Nanobody variants against a helical surface of Cas2

The binder covered a mostly helical surface of the CRISPR-associated endoribonuclease Cas2 from Actinomycetes, where a small nonpolar patch lay among arginines and glutamates. All structures and outcomes here were predicted by computer, and none was tested by experiment.

Target sequence: MRDDVRRVLVAYDVPSDRRRTRVAKTLLKYGDRIQYSVFVVDAAPAKLLRMRGELEEVIKTDEDSVLLCDVGLLSSVDEQRFSYVGLTRTITPEGPLIA

Starting nanobody (VHH): EVQLVESGGGLVQAGGSLRLFCAASGFTSKNNVIAWLRQAPGKRREWVADISSSGSTYYADSVKDRFTISRDNAKNTVSLQMNSLKPEDTAIYFCARFDYYVDESGRLVILGGPYWGQGTQVTVSS

Here is the predicted structure of the unmutated complex.
């Protein structure tokens, strides 16, 4: 149901370059990069559970940290909850040109 | 104590079909997701398909249009129909179960899991 879509911020600290790339590739299937290690994911519970499961298959749980911050129902979130100091990076380019 | 048992694996020739079953026992929540994952030799386990208790489905791109996931809530079983099988579909297939609810503040709460089955081998010969 569209009314149960939530916005989740996903921030990660992954020391390994190889695993960090895999985490980013995984998150690109779910949402948009808004900082080097921060994504925004808008998804219903089942899709969020899938995202968590895929991340668990990629990380080393004793070395890597992935923070999920549930911002709330997407219908209740507006653009004014997010603001920037410095450059605005609300849209991250996708595809091989950047990587 | 939720237990998941996979069945239906086997040896099949390329182009053939198999149907996998995942049977759950024990107490289960009304809100849940049951997923199929697979692990080929030397590779990481990958997500294949899932189905929620409301019937919403997901398929990985590599199996879209060839695999169909379905569930029977009365029997507490989930099946994966695999058609047009390819040698690259060879793997151990696992089912996994996630139980959850959304509380009054809107927070997603994982009640338990993931619970994993033991896996069933699917081998597709060329």
């Amino acid at each position: 149901m569209r009314d149960d879509v939530r916005r989740v911020l996903v921030a990660y600290d992954v020391p390994s370059d190889r695993r960090r790339t895999r985490v980013a590739k995984t998150l690109l299937k779910y949402g948009d990069r808004i900082q080097y290690s921060v994504f925004v994911v808008d998804a219903a519970p089942a899709k969020l559970l899938r995202m968590r499961g895929e991340l668990e298959e990629v990380i080393k749980t004793d070395e890597d940290s992935v923070l999920l911050c549930d911002v709330g129902l997407l219908s209740s979130v507006d653009e004014q909850r997010f603001s920037y100091v410095g450059l605005t990076r609300t849209i991250t380019p996708e595809g091989p040109l950047i990587a | 104590e939720v237990q998941l048992v996979e069945s239906g694996g086997g040896l099949v020739q390329a182009g053939g079909s198999l149907r996998l079953f995942c049977a759950a026992s024990g107490f289960t929540s009304k809100n849940n997701v049951i997923a199929w994952l697979r692990q080929a030799p030397g590779k990481r386990r990958e997500w294949v398909a899932d189905i929620s208790s409301s019937g919403s489905t997901y398929y990985a791109d590599s199996v879209k249009d060839r695999f169909t996931i379905s569930r029977d809530n009365a029997k507490n079983t989930v099946s994966l129909q695999m058609n047009s099988l390819k040698p690259e579909d060879t793997a151990i297939y696992f089912c996994a179960r996630f139980d959850y609810y959304v509380d009054e503040s809107g927070r997603l709460v994982i009640l338990g899991g993931p619970y994993w089955g033991q896996g069933t081998q699917v081998t597709v010969s060329s």

Numbering ran sequentially along each chain, following no antibody scheme. At the start, the binder's Val33 in CDR1 and Phe98, Tyr100, Leu108 and Ile110 in CDR3 surrounded target Leu49. Its framework Trp47 and CDR2 residues Asp50 and Tyr58 met target Arg50. Each design was built from and compared with the best so far, called the parent sequence.

1. The Y100W variant was predicted to bind more tightly than the parent sequence. In CDR3, tyrosine had rested on target Pro45 and Leu49. Tryptophan kept both and reached Ala46, while binder Leu108 gained contact with target Arg6. The larger ring probably covered the nonpolar patch more fully, and the mutation was carried forward.

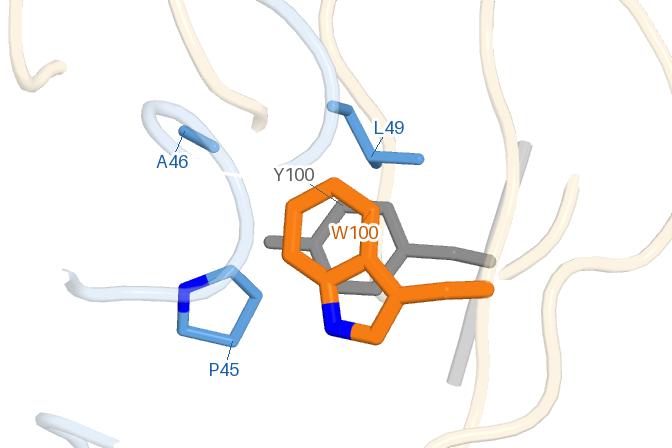
Y100W is shown with the old side chain in gray, the new one in orange, and target Pro45, Ala46 and Leu49 in blue. Dashes in these pictures mark polar contacts in a single prediction; a bond that most other predictions lack is treated as absent in the text.

2. Introduced into CDR3, G106E/P114Y produced essentially no net change in predicted binding. Position 106 kept its backbone hydrogen bond to target Arg6. Pro114 had only grazed target Glu56, whereas tyrosine lay against Gly53 and Glu56 and hydrogen-bonded to the backbone of Arg52 and Gly53. The added contacts brought the pair no advantage, so the parent sequence stayed.

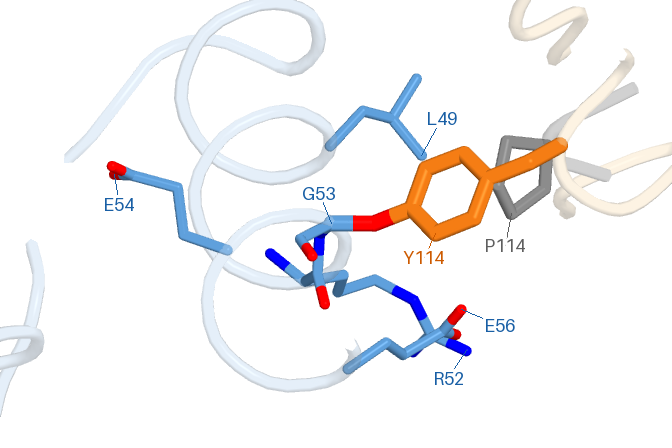
P114Y is shown with target Leu49, Arg52, Gly53, Glu54 and Glu56.

3. Once Y58G was made, the modelled interaction was severely undermined. The CDR2 tyrosine had lain against target Arg50, and the variant could not be placed reliably on Cas2. An aromatic ring offers a broad face to an arginine side chain, and glycine presumably removed that support.

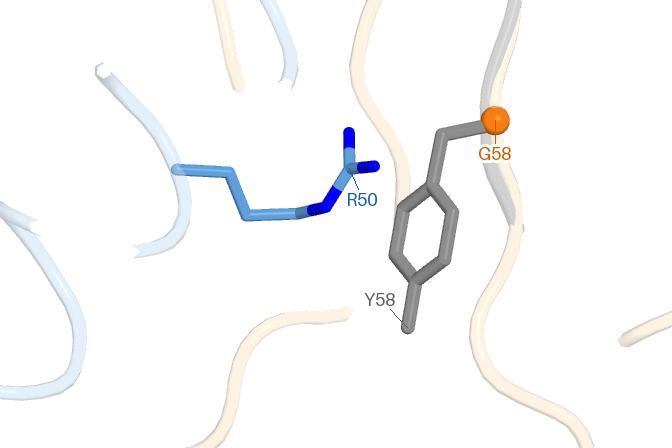
Y58G is laid onto the parent's pose beside target Arg50.

4. The Y58K/F98W variant was dropped, with far worse predicted binding. Tyr58 had contacted target Arg50 and Phe98 target Leu49, but no dependable binding arrangement now emerged. Lysine may have been repelled by the arginine, or tryptophan may have crowded the leucine; the two effects could not be separated.

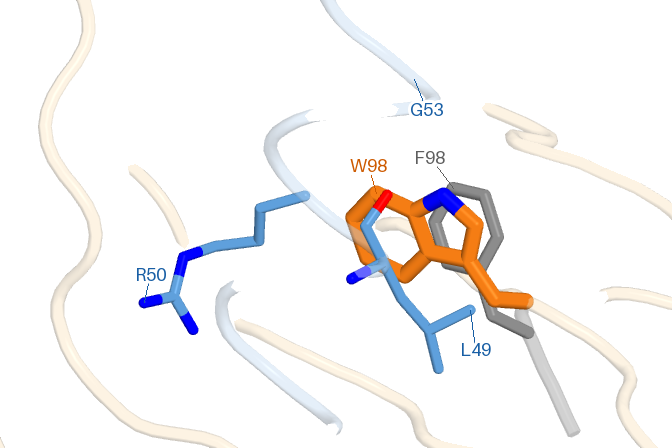
F98W is shown with target Leu49, Arg50 and Gly53.

5. F98L/G106A/R107K was computed to be a worse binder. All three CDR3 positions kept their roles: packing against target Leu49, a backbone hydrogen bond to Arg6 and a faint touch on Arg6, respectively. The losses came in the framework, where Arg45 stopped packing against target Glu57, and Trp47 against target Gly53 and Glu54. This suggested that loop changes could loosen neighbouring parts of the interface.

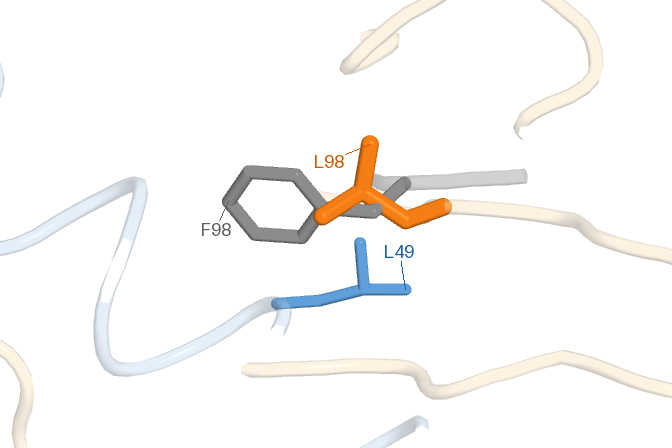
F98L is shown beside target Leu49.

6. The V102I/E104D/G112P variant bound more tightly in the prediction and became the parent sequence. None of these CDR3 positions had held a steady contact with Cas2, and afterwards only Ile102 brushed target Arg6. The contacts did not explain the gain. Proline in place of glycine might have stiffened the loop, but no single mutation could be credited.

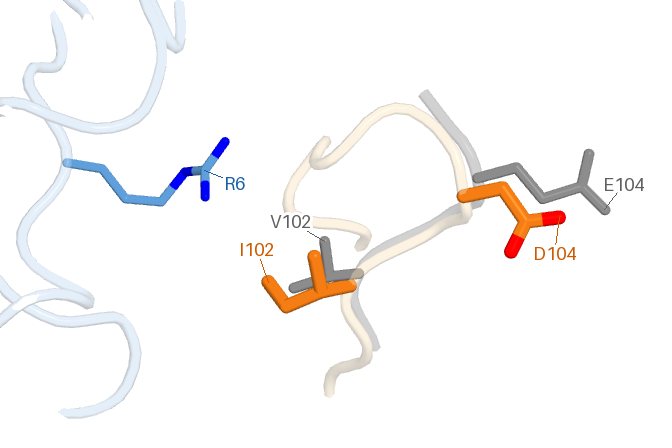
V102I and E104D are shown with target Arg6.

7. Introduced into the new parent sequence, L108Y produced a large loss in predicted binding. This CDR3 leucine had nestled against target Arg6 and Pro45, and with tyrosine the binder's placement became uncertain. The longer, rigid ring with its polar hydroxyl probably fitted poorly where a branched aliphatic chain had sat.

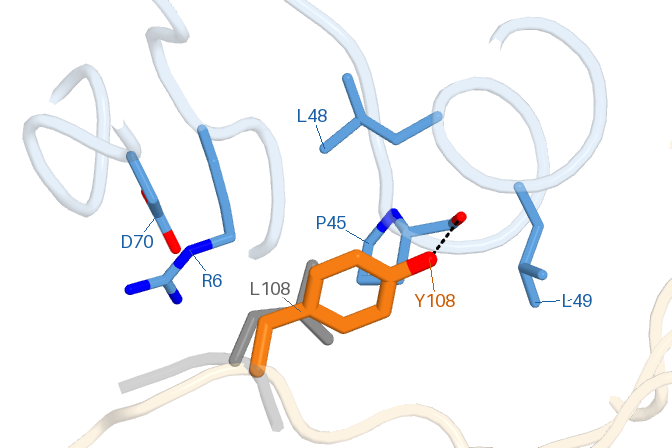
L108Y is shown among target Arg6, Pro45, Leu48, Leu49 and Asp70.

8. With S52V/F98L/I110W, the computed interaction was greatly weakened, and no trustworthy complex remained. Ser52 in CDR2 had skimmed target Ala46, while Phe98 had touched target Leu49 and Ile110 both Leu49 and Arg52. A bulky tryptophan against the helix was one plausible cause, though either accompanying mutation could have contributed.

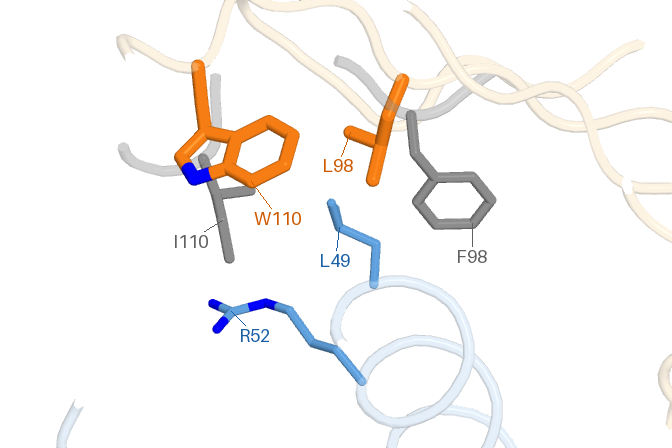
I110W and F98L are laid onto the parent's pose near target Leu49 and Arg52.

9. The S56D/F98G variant was kept, with better predicted binding. In CDR2, a glancing contact between Ser56 and target Arg2 became a salt bridge from aspartate. Gly98 gave up most of phenylalanine's contact with target Leu49, while binder Val33 gained packing there relative to the parent. The charge pair may have supplied the benefit, but neither mutation was tried alone. The ring at 98 was dispensable in this combination.

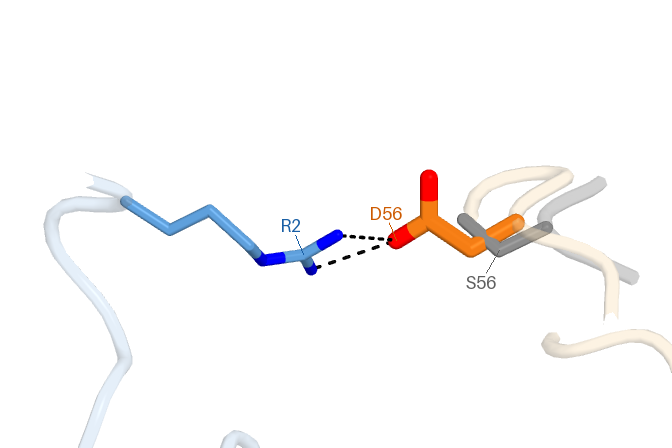
S56D is shown beside target Arg2.

10. S52R/D99A/I102N was expected to be a far worse binder, and its position on Cas2 was unresolved. Binder Ser52, Asp99 and Ile102 had made only marginal contacts, with target Ala46, Leu49 and Arg6 respectively, which did little to explain the loss. Adding an arginine and removing an aspartate made the binder more positive, perhaps a poor match for this arginine-rich surface.

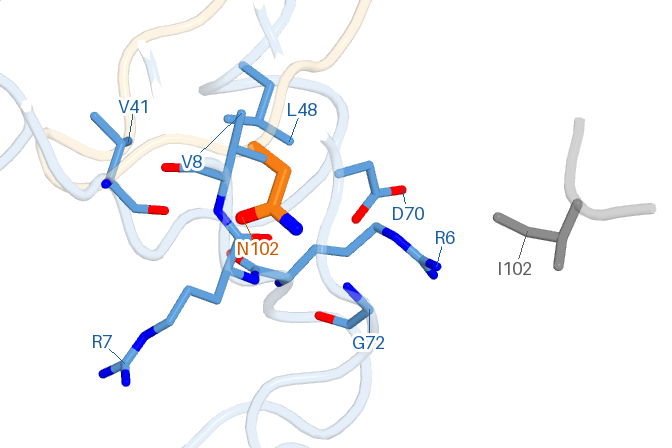
I102N is laid onto the parent's pose near target residues including Arg6, Leu48 and Asp70.

11. The Y58R variant was predicted to bind far less tightly than the parent sequence. Where tyrosine had supported target Arg50, arginine gave no credible bound structure. Like charges may have repelled each other, but since glycine had also fared badly, loss of the tyrosine ring was the simpler shared explanation.

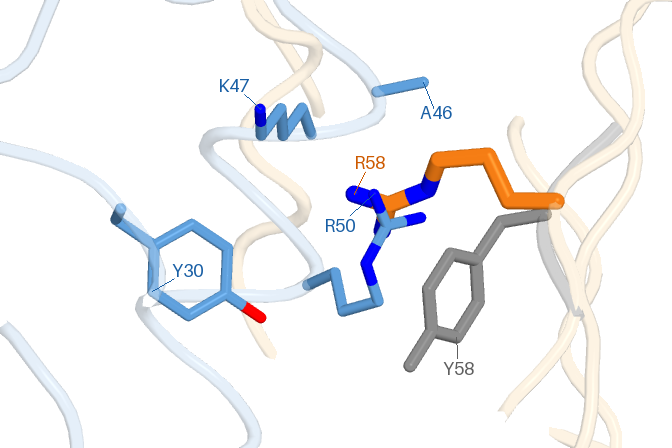
Y58R is laid onto the parent's pose with target Tyr30, Ala46, Lys47 and Arg50.

12. Introducing S52D/D99K/R107T produced a large loss in modelled binding and left the binder's orientation in doubt. The original residues had only lightly touched target Ala46, Leu49 and Arg6, so direct contacts offered little explanation. Binder Ser52 and Asp99 had also changed in design 10, hinting that one or both helped shape the loops.

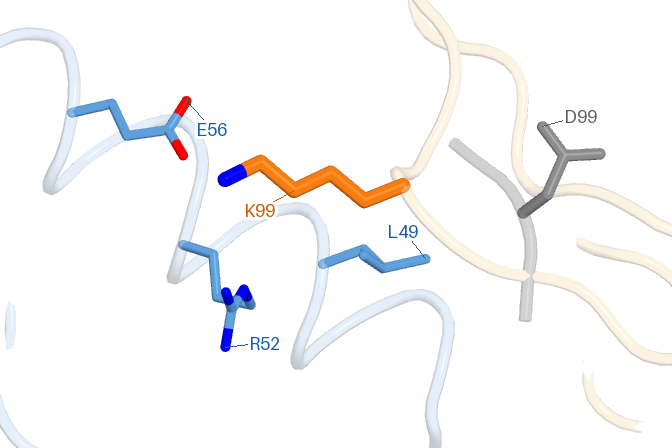
D99K is laid onto the parent's pose near target Leu49, Arg52 and Glu56.

13. Once D56Y was made, the predicted interaction was sharply weakened. Tyrosine still leaned on target Arg2, but the salt bridge was gone. The binder shifted, and its Val33 and Arg45 lost their packing against target Leu49 and Glu57, respectively. Since neutral serine had served here earlier, the added bulk may have mattered along with the lost charge.

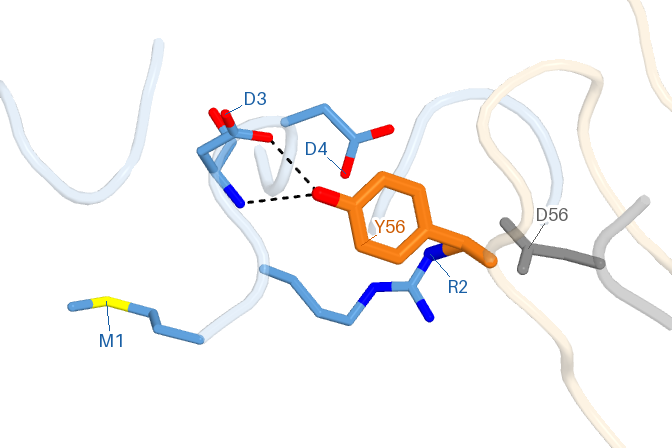
D56Y is shown with target Met1, Arg2, Asp3 and Asp4.

14. The V33W/I102V variant was set aside, with much poorer computed binding. Tryptophan in CDR1 touched target Ala46 and Leu49 just as valine had, and position 102 still grazed target Arg6. The unchanged partners left the loss unexplained. Tryptophan may have been too large for the spot, although the return to valine at 102 could also have cost something.

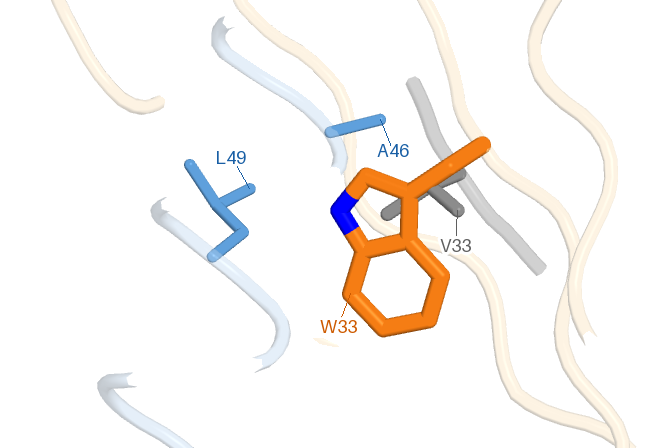
V33W is shown beside target Ala46 and Leu49.

15. D56G/G98E/L108G was modelled as a far worse binder, with no reliable fit to Cas2. It removed the side chains that had formed the salt bridge to target Arg2 and the packing against target Arg6 and Pro45. It also put a charge where Gly98 had bordered the target's nonpolar Leu49. Any of these could have hurt.

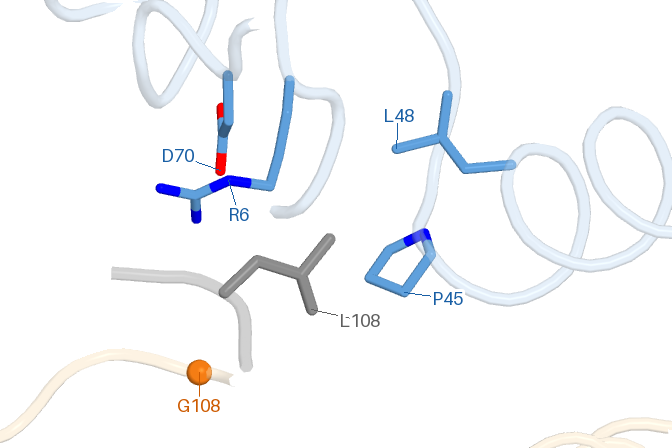
L108G is laid onto the parent's pose with target Arg6, Pro45, Leu48 and Asp70.

16. The G106E/L108D variant was expected to bind much less tightly, and could not be positioned with confidence. Gly106 had hydrogen-bonded through its backbone to target Arg6, and Leu108 had covered Arg6 and Pro45. Because G106E had been tolerated in design 2, in a different background, suspicion fell on the aspartate. Despite the nearby arginine, position 108 seemed to need nonpolar packing.

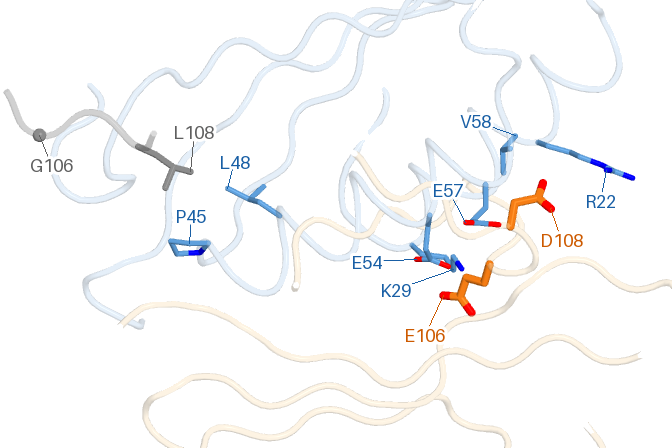
L108D and G106E are laid onto the parent's pose, with target residues including Pro45 and Leu48.

17. In the parent sequence, G98S/W100M/I110Q produced a steep loss in predicted binding, and no convincing complex formed. Gly98 had scarcely reached the target, but Trp100 had spanned target Pro45, Ala46 and Leu49, and Ile110 had met Leu49 and Arg52. A slimmer methionine and a polar glutamine probably thinned this hydrophobic cover, though the three mutations were not separated.

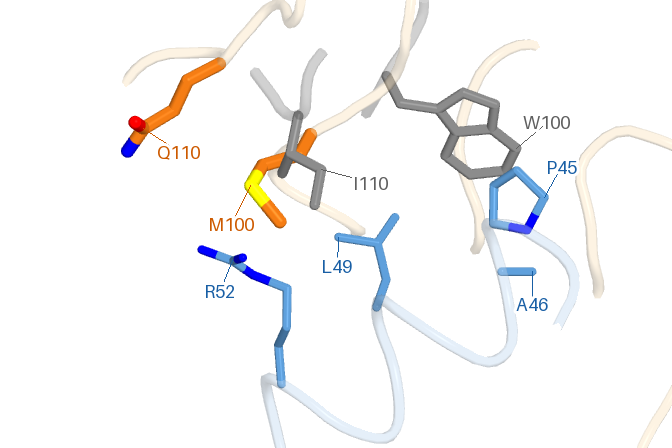
W100M and I110Q are laid onto the parent's pose with target Pro45, Ala46, Leu49 and Arg52.

18. After S29F, the computed interaction was badly undermined. Ser29 in CDR1 had made no lasting contact with Cas2, yet the variant had no well-defined placement. Contacts could not account for this; a large hydrophobic residue may have altered the loop's conformation.

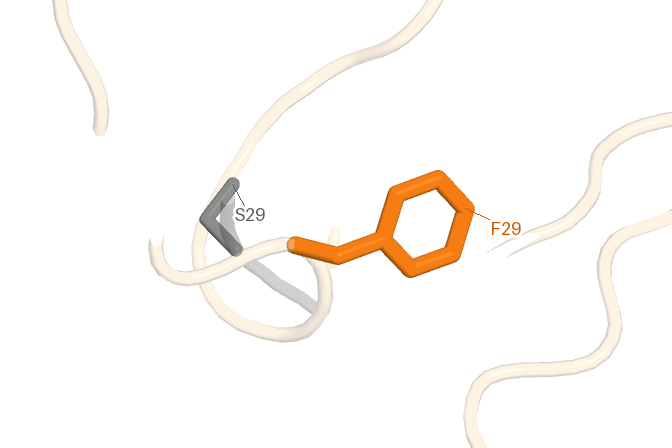
S29F is shown with no target residue close enough to draw.

The best sequence overall was design 9, which carried S56D/F98G/Y100W/V102I/E104D/G112P. It was predicted to bind far better than the start, with moderate confidence in its modelled interface.

Final sequence: EVQLVESGGGLVQAGGSLRLFCAASGFTSKNNVIAWLRQAPGKRREWVADISSSGDTYYADSVKDRFTISRDNAKNTVSLQMNSLKPEDTAIYFCARGDWYIDDSGRLVILPGPYWGQGTQVTVSS

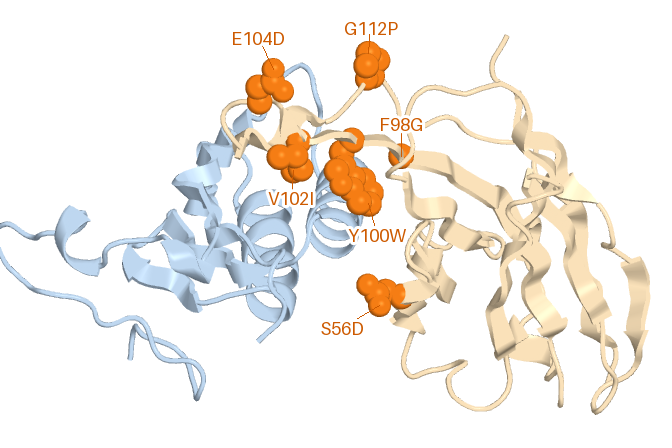
The whole final complex is shown with the target in pale blue, the binder in pale orange, and side chains differing from the start as orange spheres.

The predictions favored a close-fitting hydrophobic cover over target Pro45, Ala46 and Leu49. On the binder, that meant a broad tryptophan at 100 and branched aliphatic residues at Val33, Leu108 and Ile110. Target Arg50 was served by the binder's aromatic Trp47 and Tyr58 and acidic Asp50. Around these, binder Asp56 paired with target Arg2, binder Arg45 paired with target Glu57, and the backbone at 106 hydrogen-bonded to target Arg6.

The predictions disfavored losing the tyrosine at 58, replacing the leucine at 108, or putting a bulky aromatic at 29 or 56. On the weaker evidence of combined mutations, they also argued against tryptophan at 33 or 110, a polar residue at 110, and changing Ser52 and Asp99 together.